# Side-chain swaps in a nanobody against a TusA-related sulfurtransferase

Our target is a TusA-related sulfurtransferase: MADRVLDYSGLKCPYPILKLSAQYPQFKQGEIIEVIGDCPTFEKDIKAWCQKLGKPILNIEKQGNKLKVTIRI

Our starting nanobody, numbered sequentially along its chain: QVQLVESGGGLVQAGGSLRLSCAASGRIGSNWSMGWFRRAPGKEREFVATISGSGRLTFYTDSVKGRFTISRDHAKNTVSLQMNSLRPEDTAVYYCAAIDLNLEYDPKDIEVYWGQGTRVTVSA

This is the structural model for those sequences.
């Protein structure tokens, strides 16, 4: 069960990743977060973000036209 | 009440460099992102680069990676875009943006404040 669910669906790219980046300092190490988005570069952006910060992606799931990415902080 | 003033645009030959600057005035929250977008003739405005409120995280569109560098000076409340190895396809009006991410509200609540734009023309 995720500690946080961040639903950025409806936001244009790159706004989801900007919002995630601004909230990140509030997260605690080891938290499980779910991030939801549906803009064209969302998957690429979230993967790059996780790689830059060394955060493993635990799961990627399609939910209709949206993508849900589960990340361990 | 947020005002953004761009400078540094102009005409440059391909392979050249320009540095854009954007001075922000008014109430800019410490957690706001700032960035640059551009609009080429006949195209929609597209994302170029952003820098987080802390200055620690930067993001670039693929076509400018390795050539453009965004930076932020919190003391002067400015954001700059160093554009190197310019190409004719970089020709556009470049807009400074201040992005209120509204972290205490709905995850989807964002406000973007735009400058008037500065023209960059890259000749072959």
């Amino acid at each position: 069960m995720a500690d946080r669910v961040l639903d950025y669906s409806g936001l244009k790219c790159p706004y989801p990743i900007l919002k995630l980046s601004a909230q990140y300092p509030q997260f605690k190490q080891g938290e499980i977060i779910e991030v939801i988005g549906d803009c064209p570069t969302f998957e690429k952006d979230i993967k790059a973000w996780c790689q830059k910060l060394g955060k493993p992606i635990l799961n990627i799931e399609k939910q209709g036209n949206k993508l849900k990415v589960t990340i361990r902080i | 009440q947020v005002q953004l003033v761009e400078s540094g645009g102009g005409l440059v030959q391909a392979g050249g460099s320009l540095r854009l600057s954007c001075a922000a005035s008014g109430r800019i929250g410490s957690n706001w992102s700032m960035g640059w977008f551009r609009r080429a003739p006949g195209k929609e405005r597209e994302f170029v680069a952003t820098i987080s409120g802390s200055g620690r995280l930067t993001f670039y569109t693929d076509s400018v990676k390795g050539r453009f560098t965004i930076s932020r000076d919190h003391a002067k409340n400015t954001v700059s875009l160093q554009m190197n190895s310019l190409r004719p396809e970089d020709t556009a009006v470049y807009y400074c943006a201040a992005i209120d991410l509204n972290l205490e509200y709905d995850p989807k609540d964002i406000e973007v404040y735009w400058g008037q734009g500065t023209r960059v023309t890259v000749s072959a």

Every structure and every effect on binding here is computed, a model's judgment of the interface rather than a measurement.

## 1. p.Arg56Leu

Introducing p.Arg56Leu into the binder leaves its predicted affinity about the same. Neither side chain at this CDR2 position makes steady contact with the target, which may be why losing the charge matters little. The starting design remains our template, the best design so far, on which the next mutant is built.

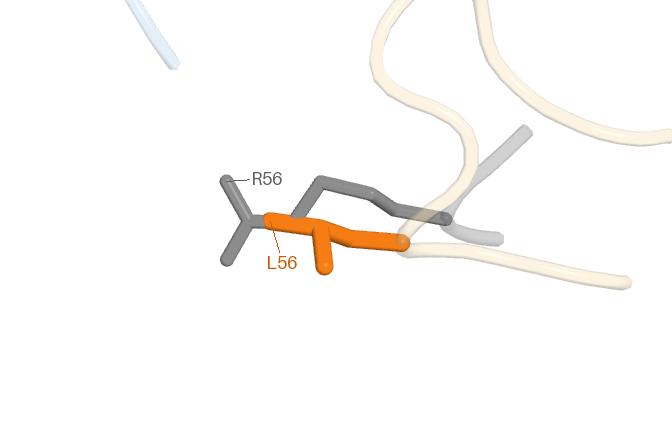
Here is p.Arg56Leu, old side chain gray and new one orange, with no target residue, otherwise blue, near enough to draw. In every panel, a dashed line is a polar contact in that particular model; the text follows the consensus of the predictions, so the two can differ.

## 2. p.Asn31Arg

The p.Asn31Arg mutant is expected to bind on par with the template. In CDR1, asparagine has no steady partner, and the longer arginine only grazes target Gln26. That is apparently too little to matter, and we keep asparagine.

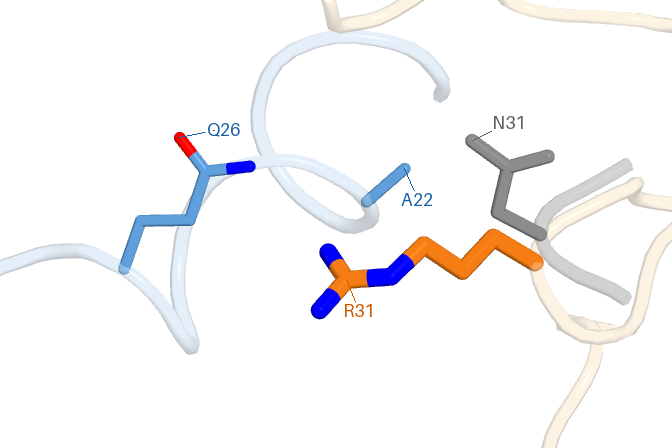
We see p.Asn31Arg with target Ala22 and Gln26.

## 3. p.Leu57Phe

With p.Leu57Phe, predicted binding improves. Leucine in this CDR2 position rests against target Ser21, while phenylalanine reaches target Leu53 as well. The broad ring plausibly covers more nonpolar surface, outweighing losses elsewhere, including the backbone hydrogen bond from binder Thr58 to target Lys52. This mutant becomes the template.

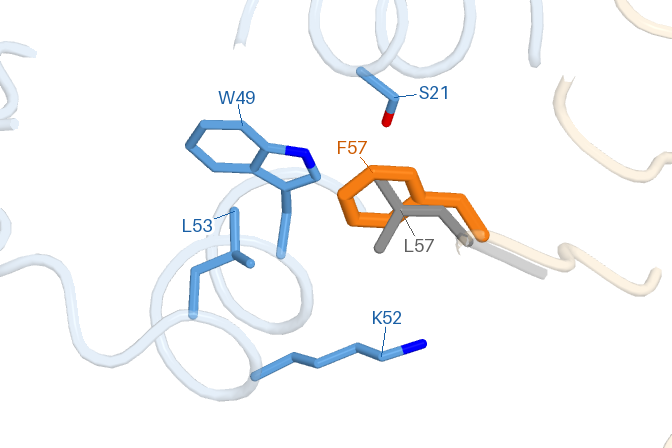
This is p.Leu57Phe among target Ser21, Trp49, Lys52 and Leu53.

## 4. p.Phe57Gly

For the binder carrying p.Phe57Gly, modelled association is strongly disfavored relative to the template. Glycine has no side chain to offer target Ser21 and Leu53, and it may also loosen the loop. The complex cannot be placed reliably, so we have no new contacts to inspect. Phenylalanine stays.

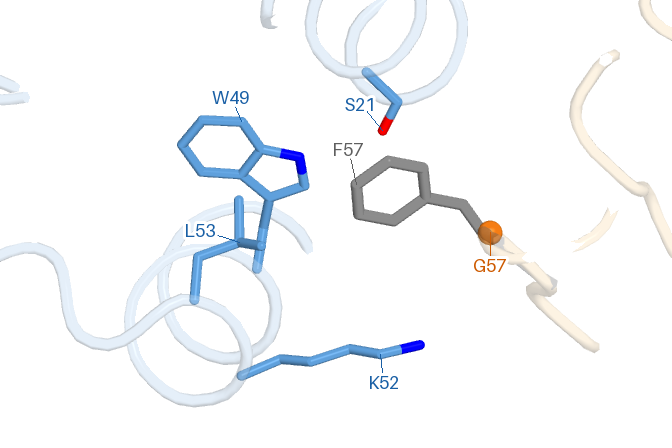
The p.Phe57Gly mutant is laid onto the template's pose, beside target Ser21, Trp49, Lys52 and Leu53.

## 5. p.Thr50Val

Next is p.Thr50Val: essentially no predicted change from the template. Threonine in CDR2 sits against target Leu18. Valine, similar in shape but with a methyl for the hydroxyl, keeps that contact and adds target Pro14. Either small branched residue seems to serve, and we keep threonine.

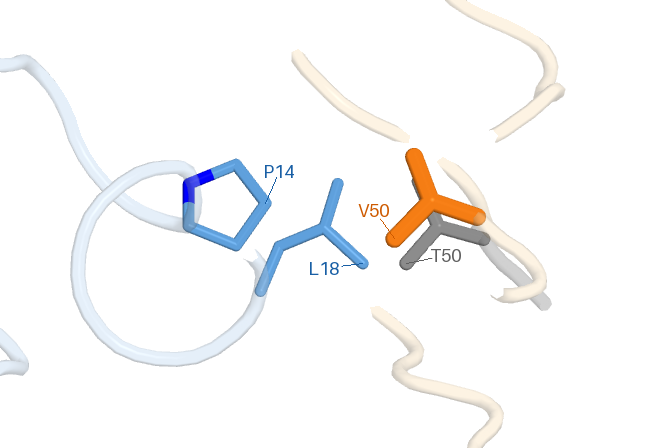
Here p.Thr50Val appears with target Pro14 and Leu18.

## 6. p.Asn102Gln

Introducing p.Asn102Gln leaves computed affinity roughly unchanged. Both amides at this CDR3 position only brush target Lys19, so the extra carbon seems to offer nothing. The swap is not kept.

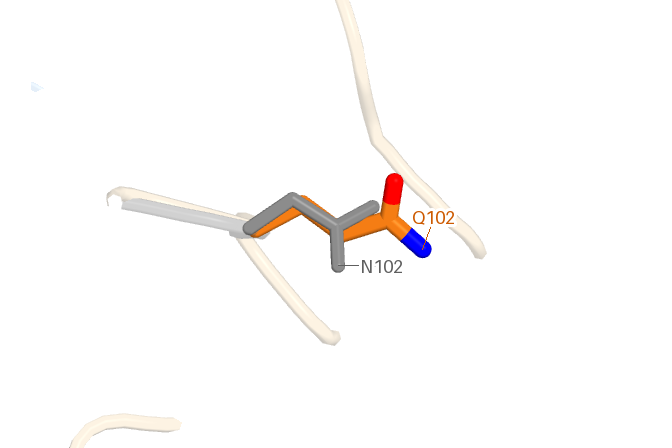
This is p.Asn102Gln, with no target residue near enough to draw.

## 7. p.Leu103Thr

The p.Leu103Thr mutant is predicted to bind about as well as the template. In CDR3, the smaller, more polar threonine lies against target Ala22 and Gln23 just as leucine does, suggesting that this patch does not demand a large hydrophobic group. We stay with leucine.

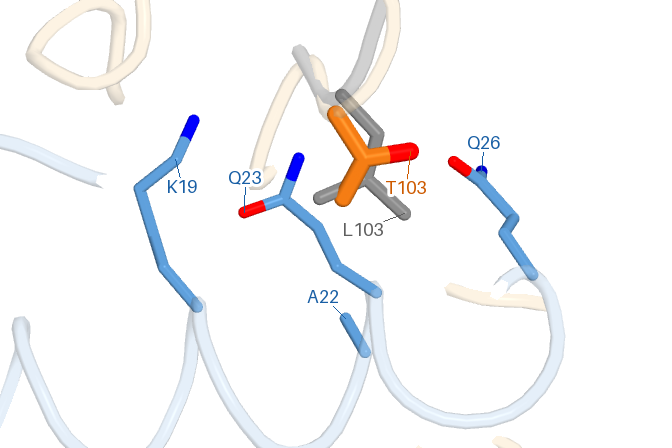
We see p.Leu103Thr with target Lys19, Ala22, Gln23 and Gln26.

## 8. p.Phe57Ile

With p.Phe57Ile, modelled binding worsens. Isoleucine still meets target Ser21 but loses Leu53, leaving the same contact as the original leucine. Hydrophobicity alone seems insufficient without the ring's reach, and the template stands.

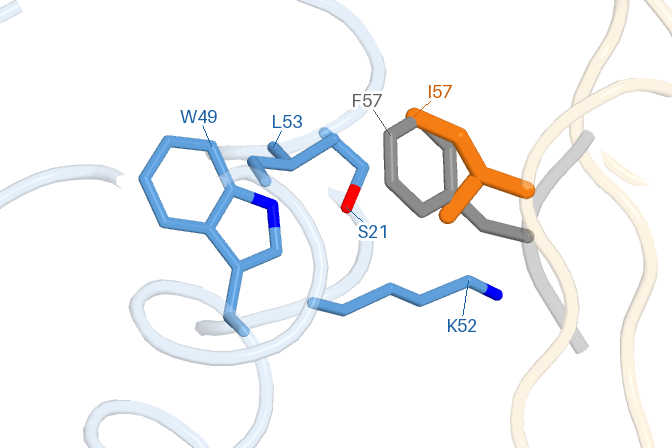
Target Ser21, Trp49, Lys52 and Leu53 are drawn around p.Phe57Ile.

## 9. p.Phe57Tyr

For the binder carrying p.Phe57Tyr, association is predicted to be far less favorable than for the template. Phenylalanine rests on target Ser21 and Leu53, but tyrosine yields no trustworthy arrangement of the complex. The only addition is a hydroxyl, so perhaps it crowds the site or is costly to bury. We keep phenylalanine.

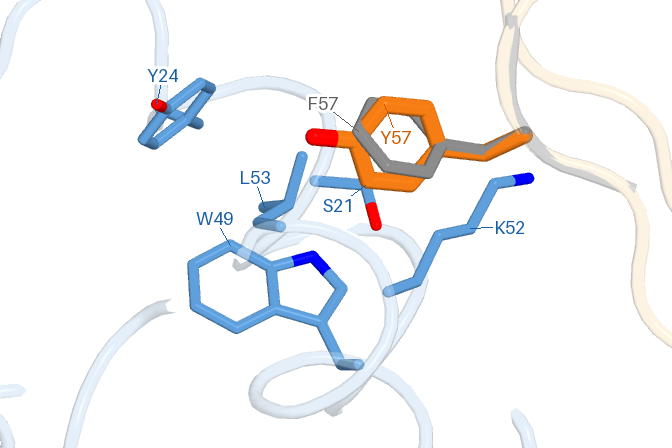
The p.Phe57Tyr mutant is overlaid on the template's pose, with target Ser21, Tyr24, Trp49, Lys52 and Leu53.

## 10. p.Val112Met

Now p.Val112Met: a predicted step back from the template. Valine in CDR3 sits against target Tyr15, whereas methionine hardly touches it, and binder Ile99 loses its contact with that ring too. Binder Phe59 gains target Pro14 and Asp45, but this apparently cannot offset looser packing around Tyr15. Valine stays.

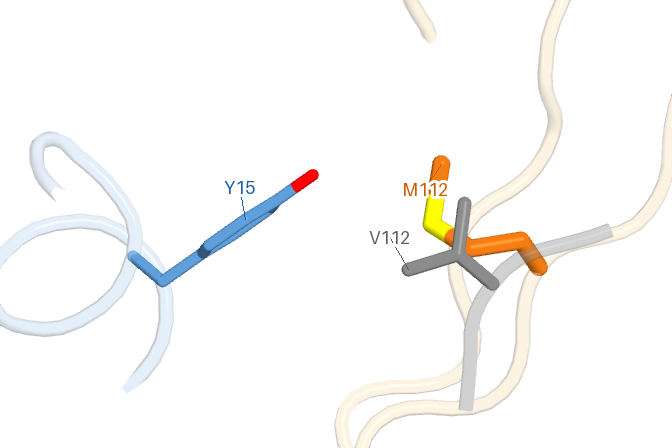
Here is p.Val112Met beside target Tyr15.

## 11. p.Pro107Ser

Introducing p.Pro107Ser increases predicted affinity. Serine keeps this CDR3 position's backbone hydrogen bond to target Lys19 but gives up proline's contact with target Tyr8. Binder Phe37 also leaves target Tyr15, and binder Asp109 loses its backbone bond to Lys19.

These losses do not explain the gain. Removing proline's constraint might let the loop settle more comfortably, but that is conjecture. The new template carries Phe57 and Ser107.

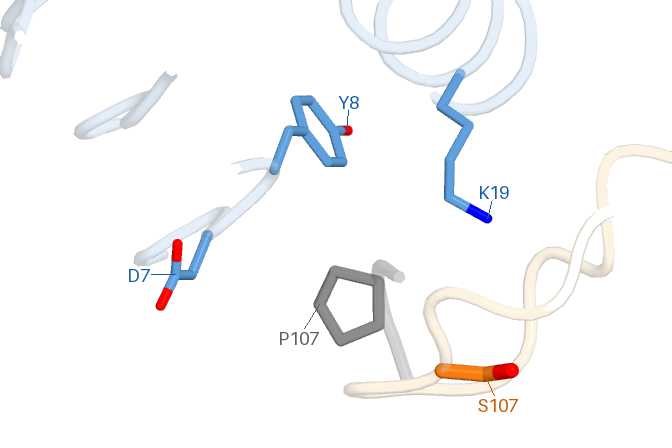
We see p.Pro107Ser with target Asp7, Tyr8 and Lys19.

## 12. p.Tyr105Leu

The p.Tyr105Leu mutant is expected to bind much like the template. Neither residue at this CDR3 position engages the target steadily. Binder Leu103 gains a backbone hydrogen bond to target Gln23 without evident benefit, and we keep tyrosine.

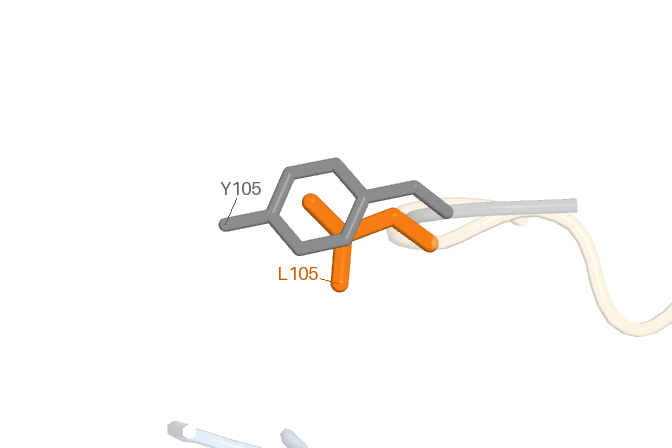
This is p.Tyr105Leu, with no target residue close enough to show.

## 13. p.Leu101Asp

With p.Leu101Asp, computed binding worsens. Leucine in CDR3 lies against target Leu18 and Lys19, and its backbone hydrogen bonds to that lysine. Aspartate touches both and adds target Ala22, but the hydrogen bond disappears and no salt bridge replaces it. We are probably paying to put a charge against nonpolar surface, even with a lysine nearby. Leucine stays.

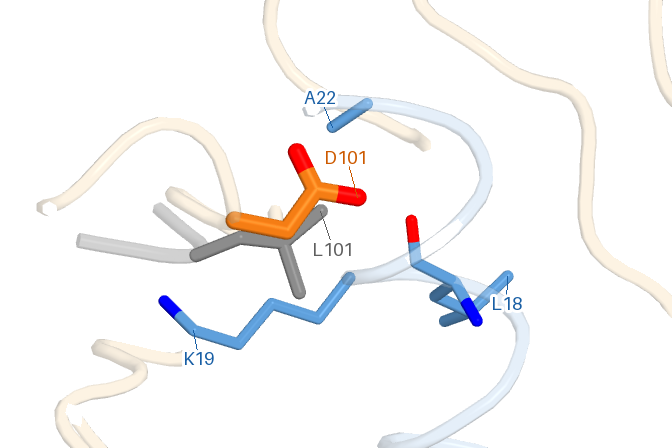
Here p.Leu101Asp appears with target Leu18, Lys19 and Ala22.

## 14. p.Tyr105Leu/p.Val112Phe

For the binder carrying p.Tyr105Leu/p.Val112Phe, modelled association is on par with the template. In CDR3, Leu105 skims target Leu6 and Gln23, where tyrosine had no steady partner, and Phe112 meets target Tyr15 as valine did. Binder Phe57 and Phe59 pick up contacts, while the salt bridge from binder Asp62 to target Lys44 goes. These shifts may cancel, and the template is unchanged.

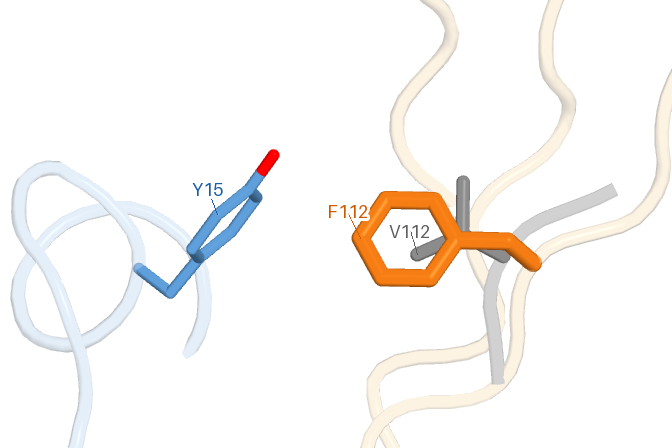
The p.Val112Phe swap is shown beside target Tyr15.

## 15. p.Glu104Asp

We come to p.Glu104Asp: no appreciable change in predicted binding. This CDR3 swap shortens the side chain and preserves its charge, and neither acid has a steady target partner. We keep glutamate.

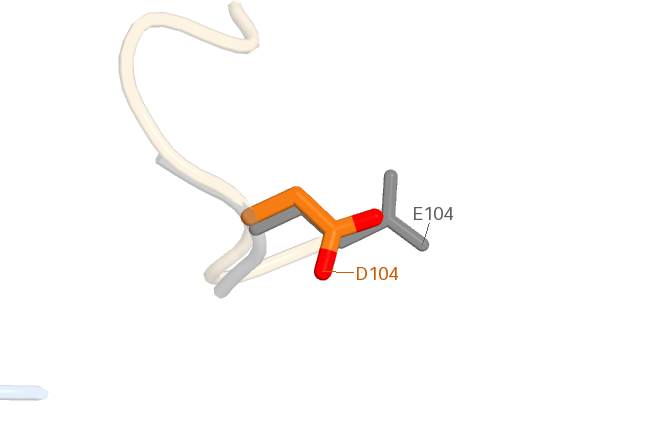
Here is p.Glu104Asp, with no target residue within drawing range.

## 16. p.Ile99Ala/p.Ile110Arg

Introducing p.Ile99Ala/p.Ile110Arg sharply decreases predicted affinity. In the template, both CDR3 isoleucines press against target Tyr15, and Ile110 also meets target Leu11. The mutant has no dependable pose. Shrinking one side chain and charging the other probably dismantles a hydrophobic cluster, though we cannot divide the blame. Neither swap is kept.

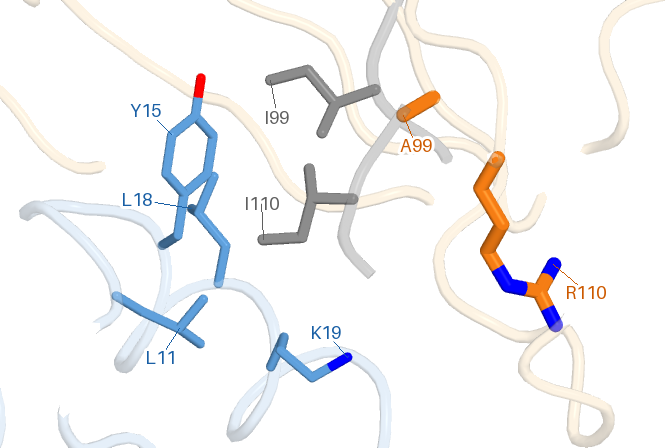
The p.Ile99Ala/p.Ile110Arg mutant is laid onto the template's pose, with target Leu11, Tyr15, Leu18 and Lys19.

## 17. p.Phe57Tyr

The p.Phe57Tyr mutant, now made with Ser107 present, is expected to bind more weakly than the template. Here phenylalanine contacts target Ser21, Tyr24, Trp49 and Leu53, while tyrosine retains only Ser21. This again suggests that a hydroxyl suits this largely nonpolar site poorly. Phenylalanine stays.

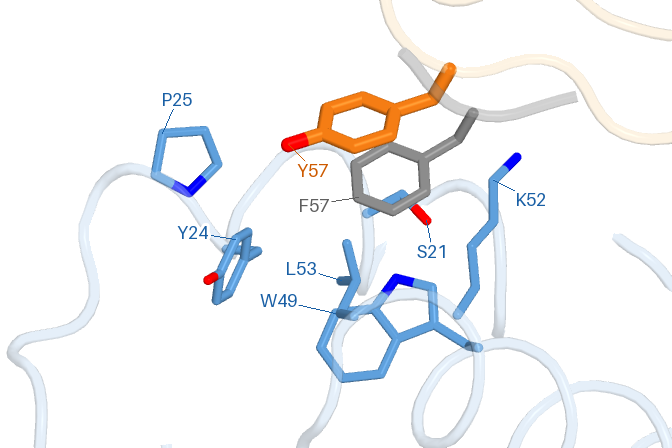
We see p.Phe57Tyr among target Ser21, Tyr24, Pro25, Trp49, Lys52 and Leu53.

## 18. p.Ser107Arg/p.Ile110Gln

With p.Ser107Arg/p.Ile110Gln, predicted binding worsens. In CDR3, Arg107 loses serine's backbone hydrogen bond to target Lys19 and merely grazes it, although binder Asp109 regains such a bond. Gln110 keeps isoleucine's contact with target Tyr15 but loses Leu11. Either swap could be responsible, and we take neither.

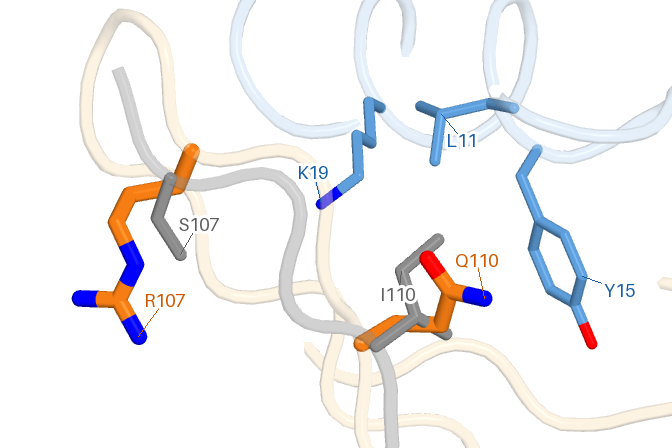
Here is p.Ser107Arg/p.Ile110Gln with target Leu11, Tyr15 and Lys19.

## 19. p.Arg56Leu/p.Val112Phe

For the binder carrying p.Arg56Leu/p.Val112Phe, modelled association is favored over the template. In CDR2, Arg56 only brushes target Tyr24, Lys52 and Leu53, whereas leucine settles against Lys52, perhaps using its hydrocarbon stem without charge repulsion. In CDR3, Phe112 takes over valine's contact with target Tyr15.

Elsewhere, binder Ser33, Phe57 and Phe59 gain target Leu18, Lys52 and Pro14, respectively. Binder Phe47 leaves Pro14, Phe59 leaves target Ser21, and Asp62 loses its salt bridge to target Lys44.

Each swap appeared earlier in a neutral mutant, and neither is tested alone on this template, so the credit goes to the pair. We keep both.

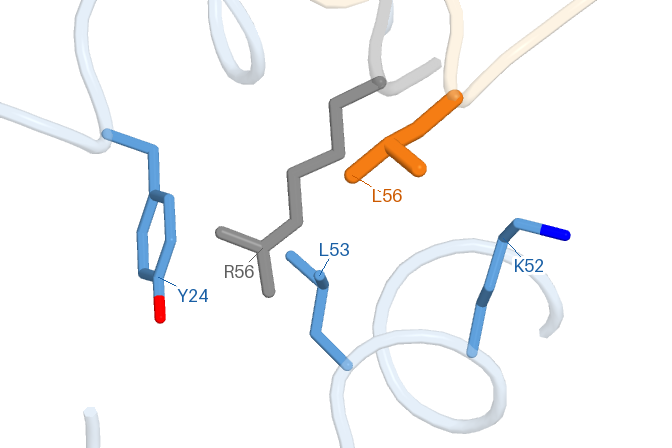
The p.Arg56Leu swap is shown with target Tyr24, Lys52 and Leu53.

## What this target wants from a binder

Our best design carries p.Arg56Leu/p.Leu57Phe/p.Pro107Ser/p.Val112Phe. Its interface is confidently modelled, and its predicted binding is far better than that of the start.

Its sequence is: QVQLVESGGGLVQAGGSLRLSCAASGRIGSNWSMGWFRRAPGKEREFVATISGSGLFTFYTDSVKGRFTISRDHAKNTVSLQMNSLRPEDTAVYYCAAIDLNLEYDSKDIEFYWGQGTRVTVSA

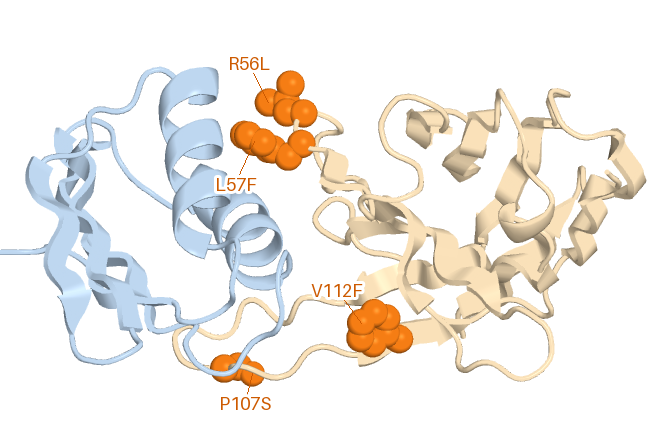
The whole final complex shows the target in pale blue, the binder in pale orange, and side chains that differ from the start as orange spheres.

In CDR2, the predictions favor phenylalanine at 57, against target Ser21, Trp49, Lys52 and Leu53. Leucine, isoleucine, glycine and tyrosine all fare worse. Binder Phe59, never swapped, covers target Pro14, Ile17, Leu18 and Asp45, and either threonine or valine at binder position 50 suits Leu18.

In CDR3, they favor hydrophobic side chains around target Tyr15, supplied by binder Ile99, Ile110 and Phe112, the last a gain only when introduced with Leu56. They also favor leucine at 101 and serine over proline at 107. Target Lys19 is held by backbone hydrogen bonds from binder positions 101, 102 and 107, while binder Lys108, also never swapped, forms a salt bridge with target Asp7.

The swaps tried at binder positions 31 and 102 through 105 make little difference. What the predictions discourage is replacing the plain aromatic ring at 57, putting aspartate at 101 or methionine at 112, and paired swaps that trade the isoleucines around target Tyr15 for small, polar or charged residues.